# Antibody Fv variants against a DUF2188 domain-containing protein

The target was a DUF2188 domain-containing protein from Rhodanobacteraceae, or possibly one domain of it: MVIYSLRQSPDGDWSIRRDSATLFSQLRLGPAIQLAREAARDEHTRSGRSTCVEMPGPSSTIRLAQYARPGMPIESAVA

The starting binder was an antibody Fv, with heavy (HC) and light (LC) variable domains: VH: QVQLVQSGAEVKKPGASVKVSCKAFGYNFLTSLVHWVRQAPGQGLEWVGWILPLIDQTNYAQKFQGRVTMTRDTSISTAYMELSRLRSDDTAVYYCARSPLFDPAFRIWGQGTMVTVSS VL: DIQMTQSPSSVSASVGDRVTIACRASESVDDDVNWYQQRPGKAPQLLIYAATNLQSGVPSRFSGSGSGTDFTLTINSLQPEDFATYYCQQDDLYTSTFGGGTKLEIK

In silico complex, binder last:
Amino acid sequence: MVIYSLRQSPDGDWSIRRDSATLFSQLRLGPAIQLAREAARDEHTRSGRSTCVEMPGPSSTIRLAQYARPGMPIESAVA
Amino acid sequence: QVQLVQSGAEVKKPGASVKVSCKAFGYNFLTSLVHWVRQAPGQGLEWVGWILPLIDQTNYAQKFQGRVTMTRDTSISTAYMELSRLRSDDTAVYYCARSPLFDPAFRIWGQGTMVTVSS
Amino acid sequence: DIQMTQSPSSVSASVGDRVTIACRASESVDDDVNWYQQRPGKAPQLLIYAATNLQSGVPSRFSGSGSGTDFTLTINSLQPEDFATYYCQQDDLYTSTFGGGTKLEIK
Repeated sequence: MVIYSLRQSPDGDWSIRRDSATLFSQLRLGPAIQLAREAARDEHTRSGRSTCVEMPGPSSTIRLAQYARPGMPIESAVA
Repeated sequence: QVQLVQSGAEVKKPGASVKVSCKAFGYNFLTSLVHWVRQAPGQGLEWVGWILPLIDQTNYAQKFQGRVTMTRDTSISTAYMELSRLRSDDTAVYYCARSPLFDPAFRIWGQGTMVTVSS
Repeated sequence: DIQMTQSPSSVSASVGDRVTIACRASESVDDDVNWYQQRPGKAPQLLIYAATNLQSGVPSRFSGSGSGTDFTLTINSLQPEDFATYYCQQDDLYTSTFGGGTKLEIK
């Protein structure tokens, strides 16, 4: 599974990591979520690999989106 | 249908600037990279740079730093490439191409814009 | 920047032949290599992505192999429509570099 992680800097801005690589930084949270979700979805569509978007929560990691192979839940149906 | 449609051919004199447009259809313009690639007559492909429209972030090939500017108008899903201080060896077909974010394959290409620089 | 050295620069072949085109990166690029076909007067079209994956709609006679620094595109049983120019490309999400191209001509 490929993991896109959102991470907040001490200054309060956000970055996107793909696994261990930081790809964009100094983002507002809204754009960071939007870019990460599109990237994860596009990578899953292109490669068939499972992908997800995560961010830190108070006590555990929060899964914002997940894209999985056929026969599993399809891309997140965010309400 | 996913497609990229470019502005028409341009003829310029040395020292001038040119601005080529690339209008996107059928996909999320904001969150995909728009690349620019040029091809001089009879020559190979040369990557110029990309823009990420949502955040107006660019990255240029070192050869073009200081001469190229990439912009976009998100209200009309259009990317632009401006090349300044034109020389005769800037004569080329200029393509735009789309790649998904973090997936660098150029899956959709514009039709190309011929830019001719002649004295 | 990474250099992509493509060979040969041209090749003559007949319909039905098997052709192999090579591409070498100046440093390791894992599997971040794509292959494109360009017919005269047309924009390039993606054939192979991530070194080995066939793009949707591309005939199975095309295949890609390699990782690290050495990559190949193979065309089995050439067809008349395959006479075109072929480019390898390294792309690491930040920058991109094309090979010099290989013109495939009818013998």

Residues are numbered sequentially along each chain, and binder residues are marked HC or LC. All structures and binding outcomes here came from prediction, and none was measured.

The site combined a helical stretch of the target, from P31 to S47, with the strand residues Y4, R18, T22, L23 and F24 and the loop residue L27. One part, around target L23, F24, L35 and A39, was hydrophobic. The other, around target E38, D42, E43 and R46, was charged. In the starting design, CDR-H2 lay against target F24 and L35, CDR-H1 met the helix beside it, and CDR-H3 spanned both parts. The light chain touched target L23 and R46.

## CDR-H3, CDR-H2 and the hydrophobic patch

The HC R98→K variant was expected to bind the target more tightly than the starting design. At the base of CDR-H3, the arginine had only grazed target D42, and the lysine, which kept the positive charge, made no lasting contact. Further along the loop, HC L101 traded target F24 for E38, while HC F102 gained target R18 and lost A39. The benefit may therefore have come indirectly, through the way the loop sat. This variant became the running best.

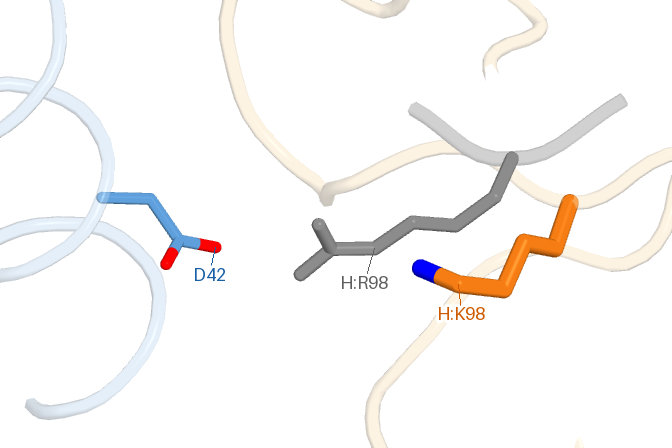
HC R98→K near target D42, with the old side chain in gray, the new one in orange and the target in blue. The close-ups each come from a single predicted structure, whose polar contacts are dashed; the discussion ignores those that don't recur across predictions.

Relative to the running best, HC Q57→I was predicted to bind far worse. The glutamine, in CDR-H2, had rested against the ring of target F24. The variant could not be placed reliably on the target, so its contacts were unknown. A branched, nonpolar side chain may have been a poor substitute for a flexible, polar one at the rim of the patch. The glutamine stayed.

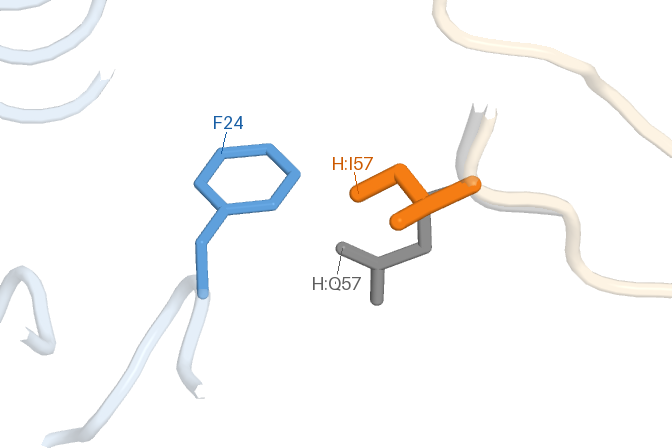
HC Q57→I beside target F24, with the variant laid onto the earlier design's pose.

For the HC F102→M variant, computed affinity rose relative to the running best. The phenylalanine in CDR-H3 had been leaning on the charged target residues R18 and E43. Methionine lay against the nonpolar target residues L23 and A39 instead, and the neighbouring HC L101 regained target F24. A slender, flexible side chain plausibly fitted between strand and helix more easily than a rigid ring. The replacement was carried forward.

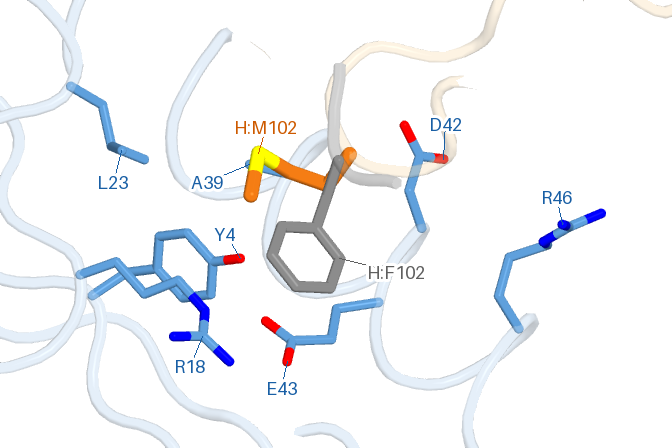
HC F102→M among target Y4, R18, L23, A39, D42, E43 and R46.

The HC M102→L variant showed poorer predicted binding than the running best. Leucine kept the contacts with target L23 and A39 and also reached target Y4, but other residues lost ground. HC I55 left target F24, and HC L101 lost both its contact with target A39 and its backbone hydrogen bond to target D42. Since methionine outranked both phenylalanine and leucine, its unbranched shape seemed to matter more than hydrophobicity alone. It was retained.

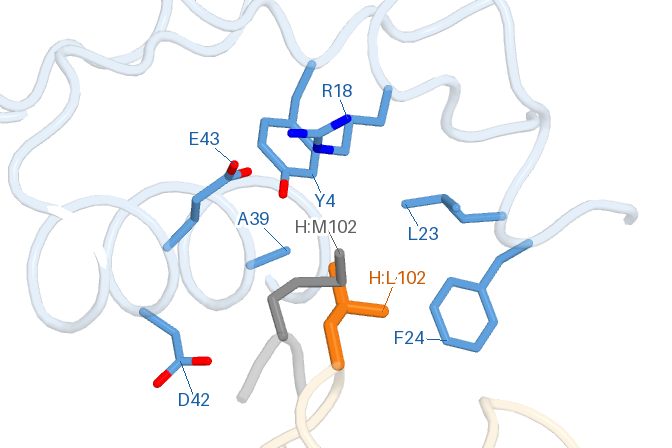
HC M102→L among target Y4, R18, L23, F24, A39, D42 and E43.

## The light chain and target R46

For the LC N53→K variant, the modelled binding affinity improved. The asparagine, in CDR-L2, had no consistent contact with the target, whereas the longer lysine formed a hydrogen bond to the backbone of target R46. Backbone carbonyls near the C-terminal end of a helix often lack partners, which may explain why a far-reaching, positively charged donor suited this spot. The lysine joined the running best.

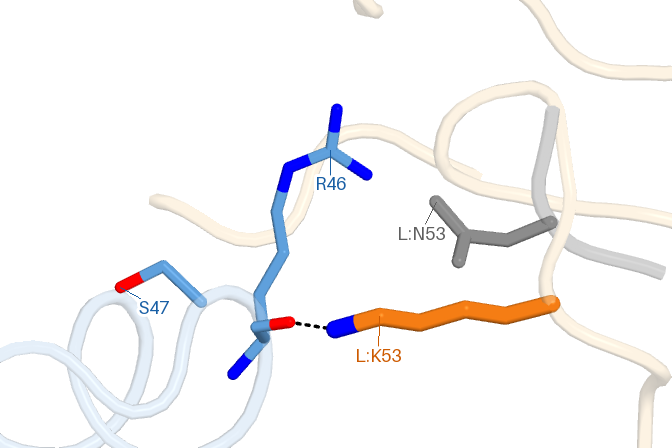
LC N53→K beside target R46 and S47.

Introduced into the running best, LC D31→E left the predicted affinity about the same. The aspartate, in CDR-L1, had made a salt bridge and a backbone hydrogen bond with target R46. Glutamate, with the same charge on a longer side chain, held neither, and HC R107 came close to the like charge of target R46. These changes looked unfavorable and did not explain the level outcome. The aspartate was kept.

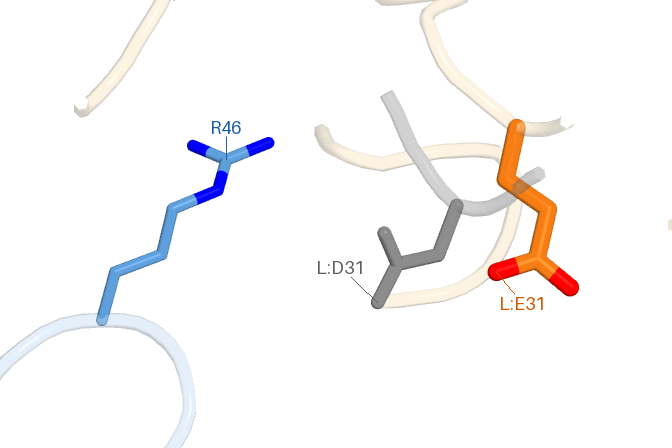
LC D31→E beside target R46.

## Heavy-chain loops along the target helix

The HC L54→V variant was expected to bind less tightly than the running best. From CDR-H2, the leucine had covered target P31, Q34 and L35, and of these valine reached only L35. HC T31 picked up target L35 and HC M102 picked up target E43, but these gains apparently did not make up for the helix surface that the shorter side chain left uncovered. The replacement was dropped.

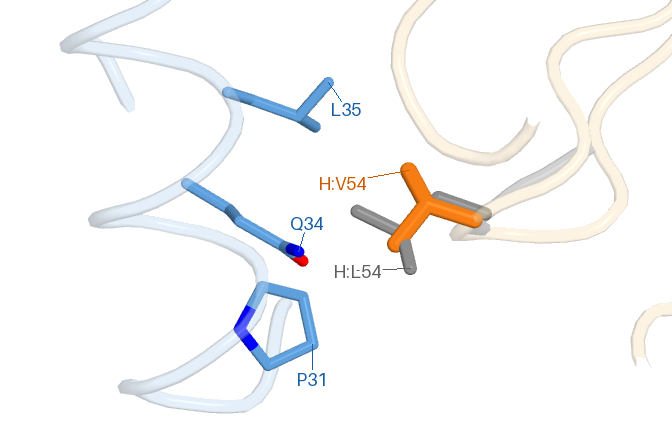
HC L54→V with target P31, Q34 and L35.

Relative to the running best, HC L101→F was predicted to bind worse. This CDR-H3 leucine had nestled against target F24, L35 and A39 while making a backbone hydrogen bond to target D42. Phenylalanine still touched target F24 and A39 but lost L35 and the hydrogen bond. HC M102 also came away from target L23, and LC L93 from target F24. The ring was probably too bulky to let the loop settle, and the leucine stayed.

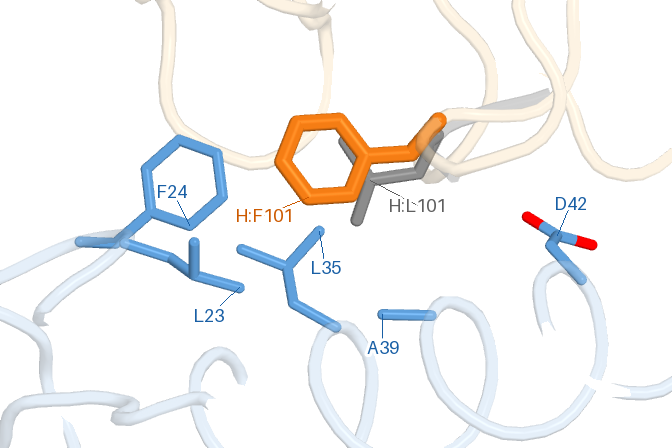
HC L101→F among target L23, F24, L35, A39 and D42.

For the HC P100→G variant, computed affinity rose above that of the running best. The proline in CDR-H3 had pressed against target D42, which glycine hardly reached. HC D103 now lay against that aspartate and HC T31 gained target L35, although HC M102 lost target L23. Proline restricts the backbone and glycine frees it, so the loop may have relaxed into a better overall fit. The glycine was carried forward.

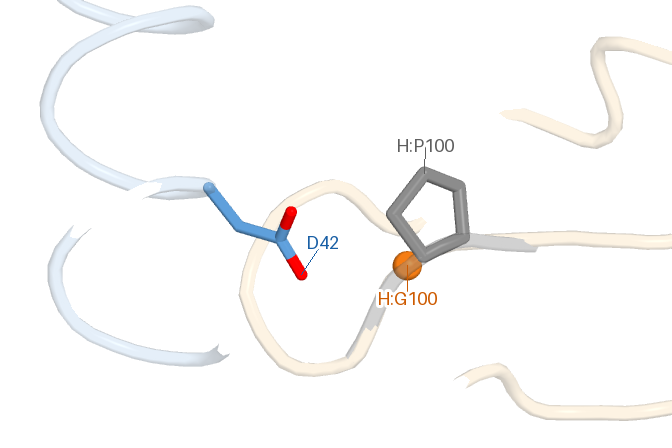
HC P100→G next to target D42.

The HC L101→I variant showed essentially unchanged predicted binding. In the running best, the leucine now touched target L35, E38 and A39 and made its backbone hydrogen bond to target D42. Isoleucine preserved all of this and added target F24. An aliphatic side chain of equal size seemed to fit the same space, though the added contact brought no clear advantage. The running best kept leucine.

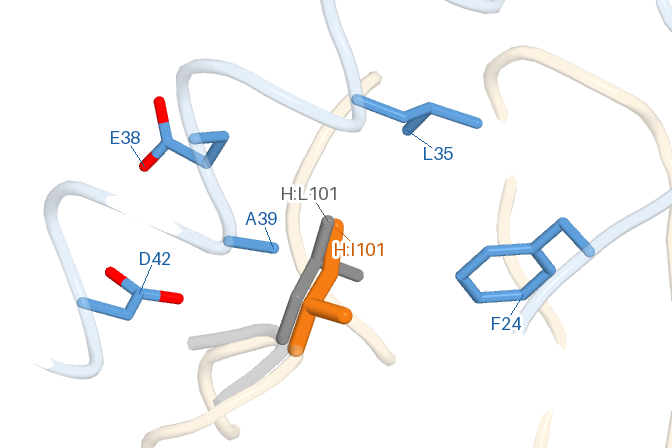
HC L101→I among target F24, L35, E38, A39 and D42.

## The periphery and the centre of the interface

For the LC D91→S variant, the modelled binding affinity improved. Neither residue at this CDR-L3 position held a stable contact with the target, but with serine present LC D31 gained a backbone hydrogen bond to target R46, an interaction also seen in an earlier design. The effect was presumably indirect. Removing a charge near the acidic CDR-L1 may have helped that loop settle. The serine became part of the running best.

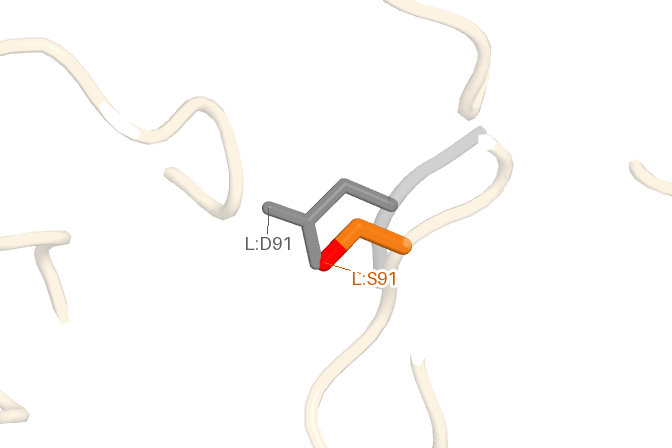
LC D91→S, with no target residue near enough to be drawn.

Introduced into the running best, HC T31→K severely compromised the predicted affinity. The threonine, in CDR-H1, had sat against target L35 and E38. No dependable binding arrangement emerged for the variant, so the cause could not be read from its contacts. Lysine could in principle pair with target E38, but a long, charged side chain may not have fitted where the compact threonine met target L35. The threonine stayed.

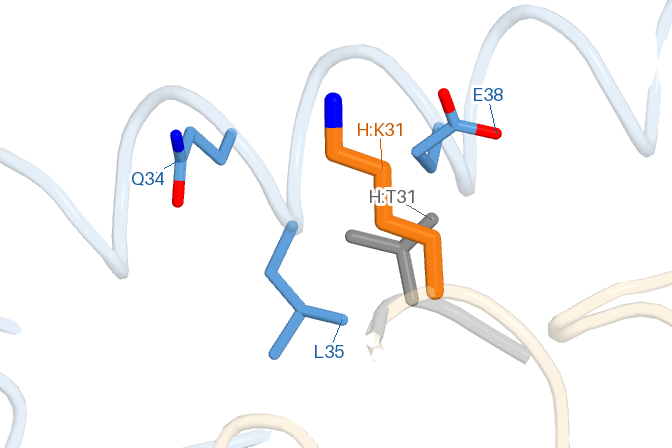
HC T31→K with target Q34, L35 and E38, the variant being superimposed on the earlier design's pose.

The HC L101→I variant, now in the background containing LC S91, was expected to bind about as well as the running best. As before, isoleucine kept leucine's contacts with target L35, E38 and A39 and its backbone hydrogen bond to target D42, and it added target F24. The repeat supported the view that the two isomers were nearly interchangeable here. Leucine again remained in place.

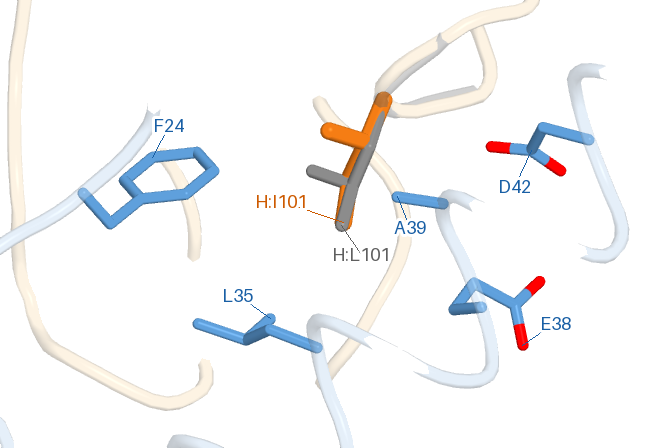
HC L101→I with target F24, L35, E38, A39 and D42 around it.

Relative to the running best, HC L101→K was predicted to bind far worse. Lysine kept the backbone hydrogen bond to target D42 and touched target F24, but it gave up leucine's contacts with target L35, E38 and A39. The disturbance spread: HC Q57 lost target F24, and HC M102 lost target Y4 and its own backbone hydrogen bond to target D42. HC T31 gained target Q34, while HC D103 came close to the like charge of target D42. The likeliest cause was the cost of bringing a charge into the hydrophobic centre. The replacement was not kept.

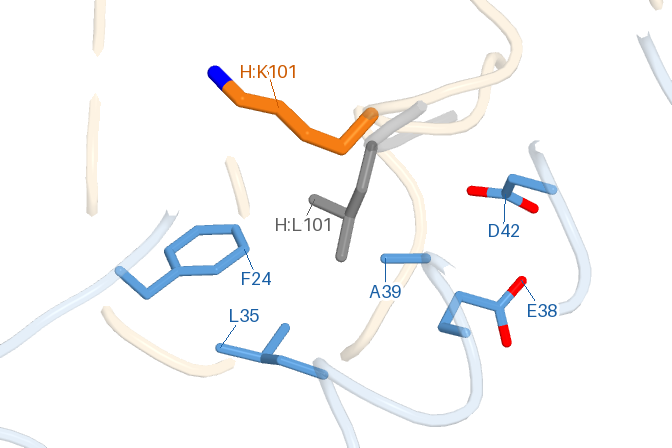
HC L101→K among target F24, L35, E38, A39 and D42.

For the HC L30→D variant, computed affinity stayed roughly level with the running best. Neither leucine nor aspartate at this CDR-H1 position engaged the target consistently, which probably explained why so large a change in chemistry was tolerated right beside the sensitive HC T31. The running best was left as it was.

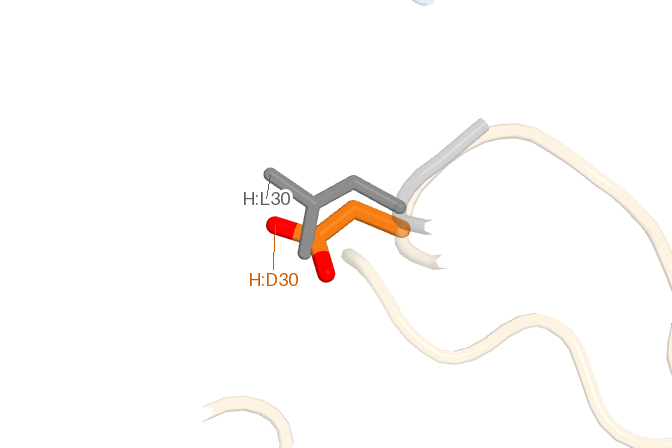
HC L30→D, with no target residue close enough to appear.

## The whole interface

The best design overall carried HC R98→K, HC P100→G, HC F102→M, LC N53→K and LC D91→S. It was predicted to bind far better than the starting design, and its interface was modelled with confidence.

Its sequence was: VH: QVQLVQSGAEVKKPGASVKVSCKAFGYNFLTSLVHWVRQAPGQGLEWVGWILPLIDQTNYAQKFQGRVTMTRDTSISTAYMELSRLRSDDTAVYYCAKSGLMDPAFRIWGQGTMVTVSS VL: DIQMTQSPSSVSASVGDRVTIACRASESVDDDVNWYQQRPGKAPQLLIYAATKLQSGVPSRFSGSGSGTDFTLTINSLQPEDFATYYCQQSDLYTSTFGGGTKLEIK

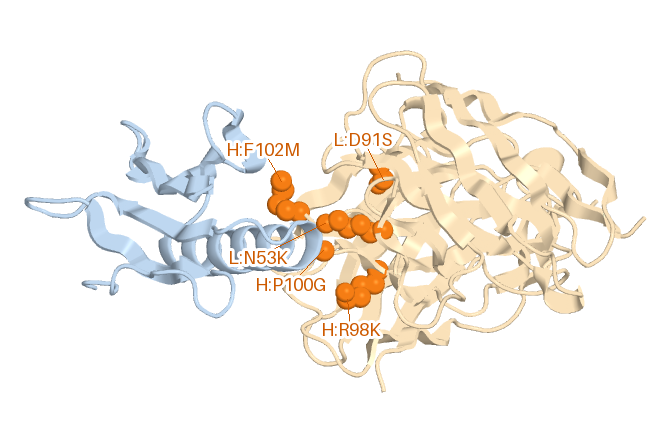
The whole final complex, with the target in pale blue, the binder in pale orange and the side chains that differ from the start as orange spheres.

At the centre of the site, the predictions favored medium-sized nonpolar side chains on CDR-H3. HC position 101 suited leucine or isoleucine against target L35, E38 and A39, and HC position 102 suited methionine, which ended up against target Y4 and A39. Both positions made backbone hydrogen bonds to target D42. Alongside them, HC L52, L54 and I55 covered the surface around target F24 and L35, and LC L93 met target L23 and F24. The compact HC T31 and the polar HC Q57 bordered this patch, and each was strongly preferred to the single alternative tried.

At the charged end, the favored design surrounded target R46, with salt bridges from LC D31 and D32, packing from LC Y49 and HC P104, and a hydrogen bond from LC K53 to its backbone. Lysine at HC 98, glycine at HC 100 and serine at LC 91 were also favored despite having little or no contact, probably because they helped position the loops.

The predictions argued against an aromatic ring at HC 101 or 102, leucine at HC 102 and the shorter valine at HC 54. They argued most strongly against lysine at HC 31 or 101 and isoleucine at HC 57. Overall, they favored nonpolar side chains matched in size and shape to the patch around target L35, with charged partners gathered around target R46.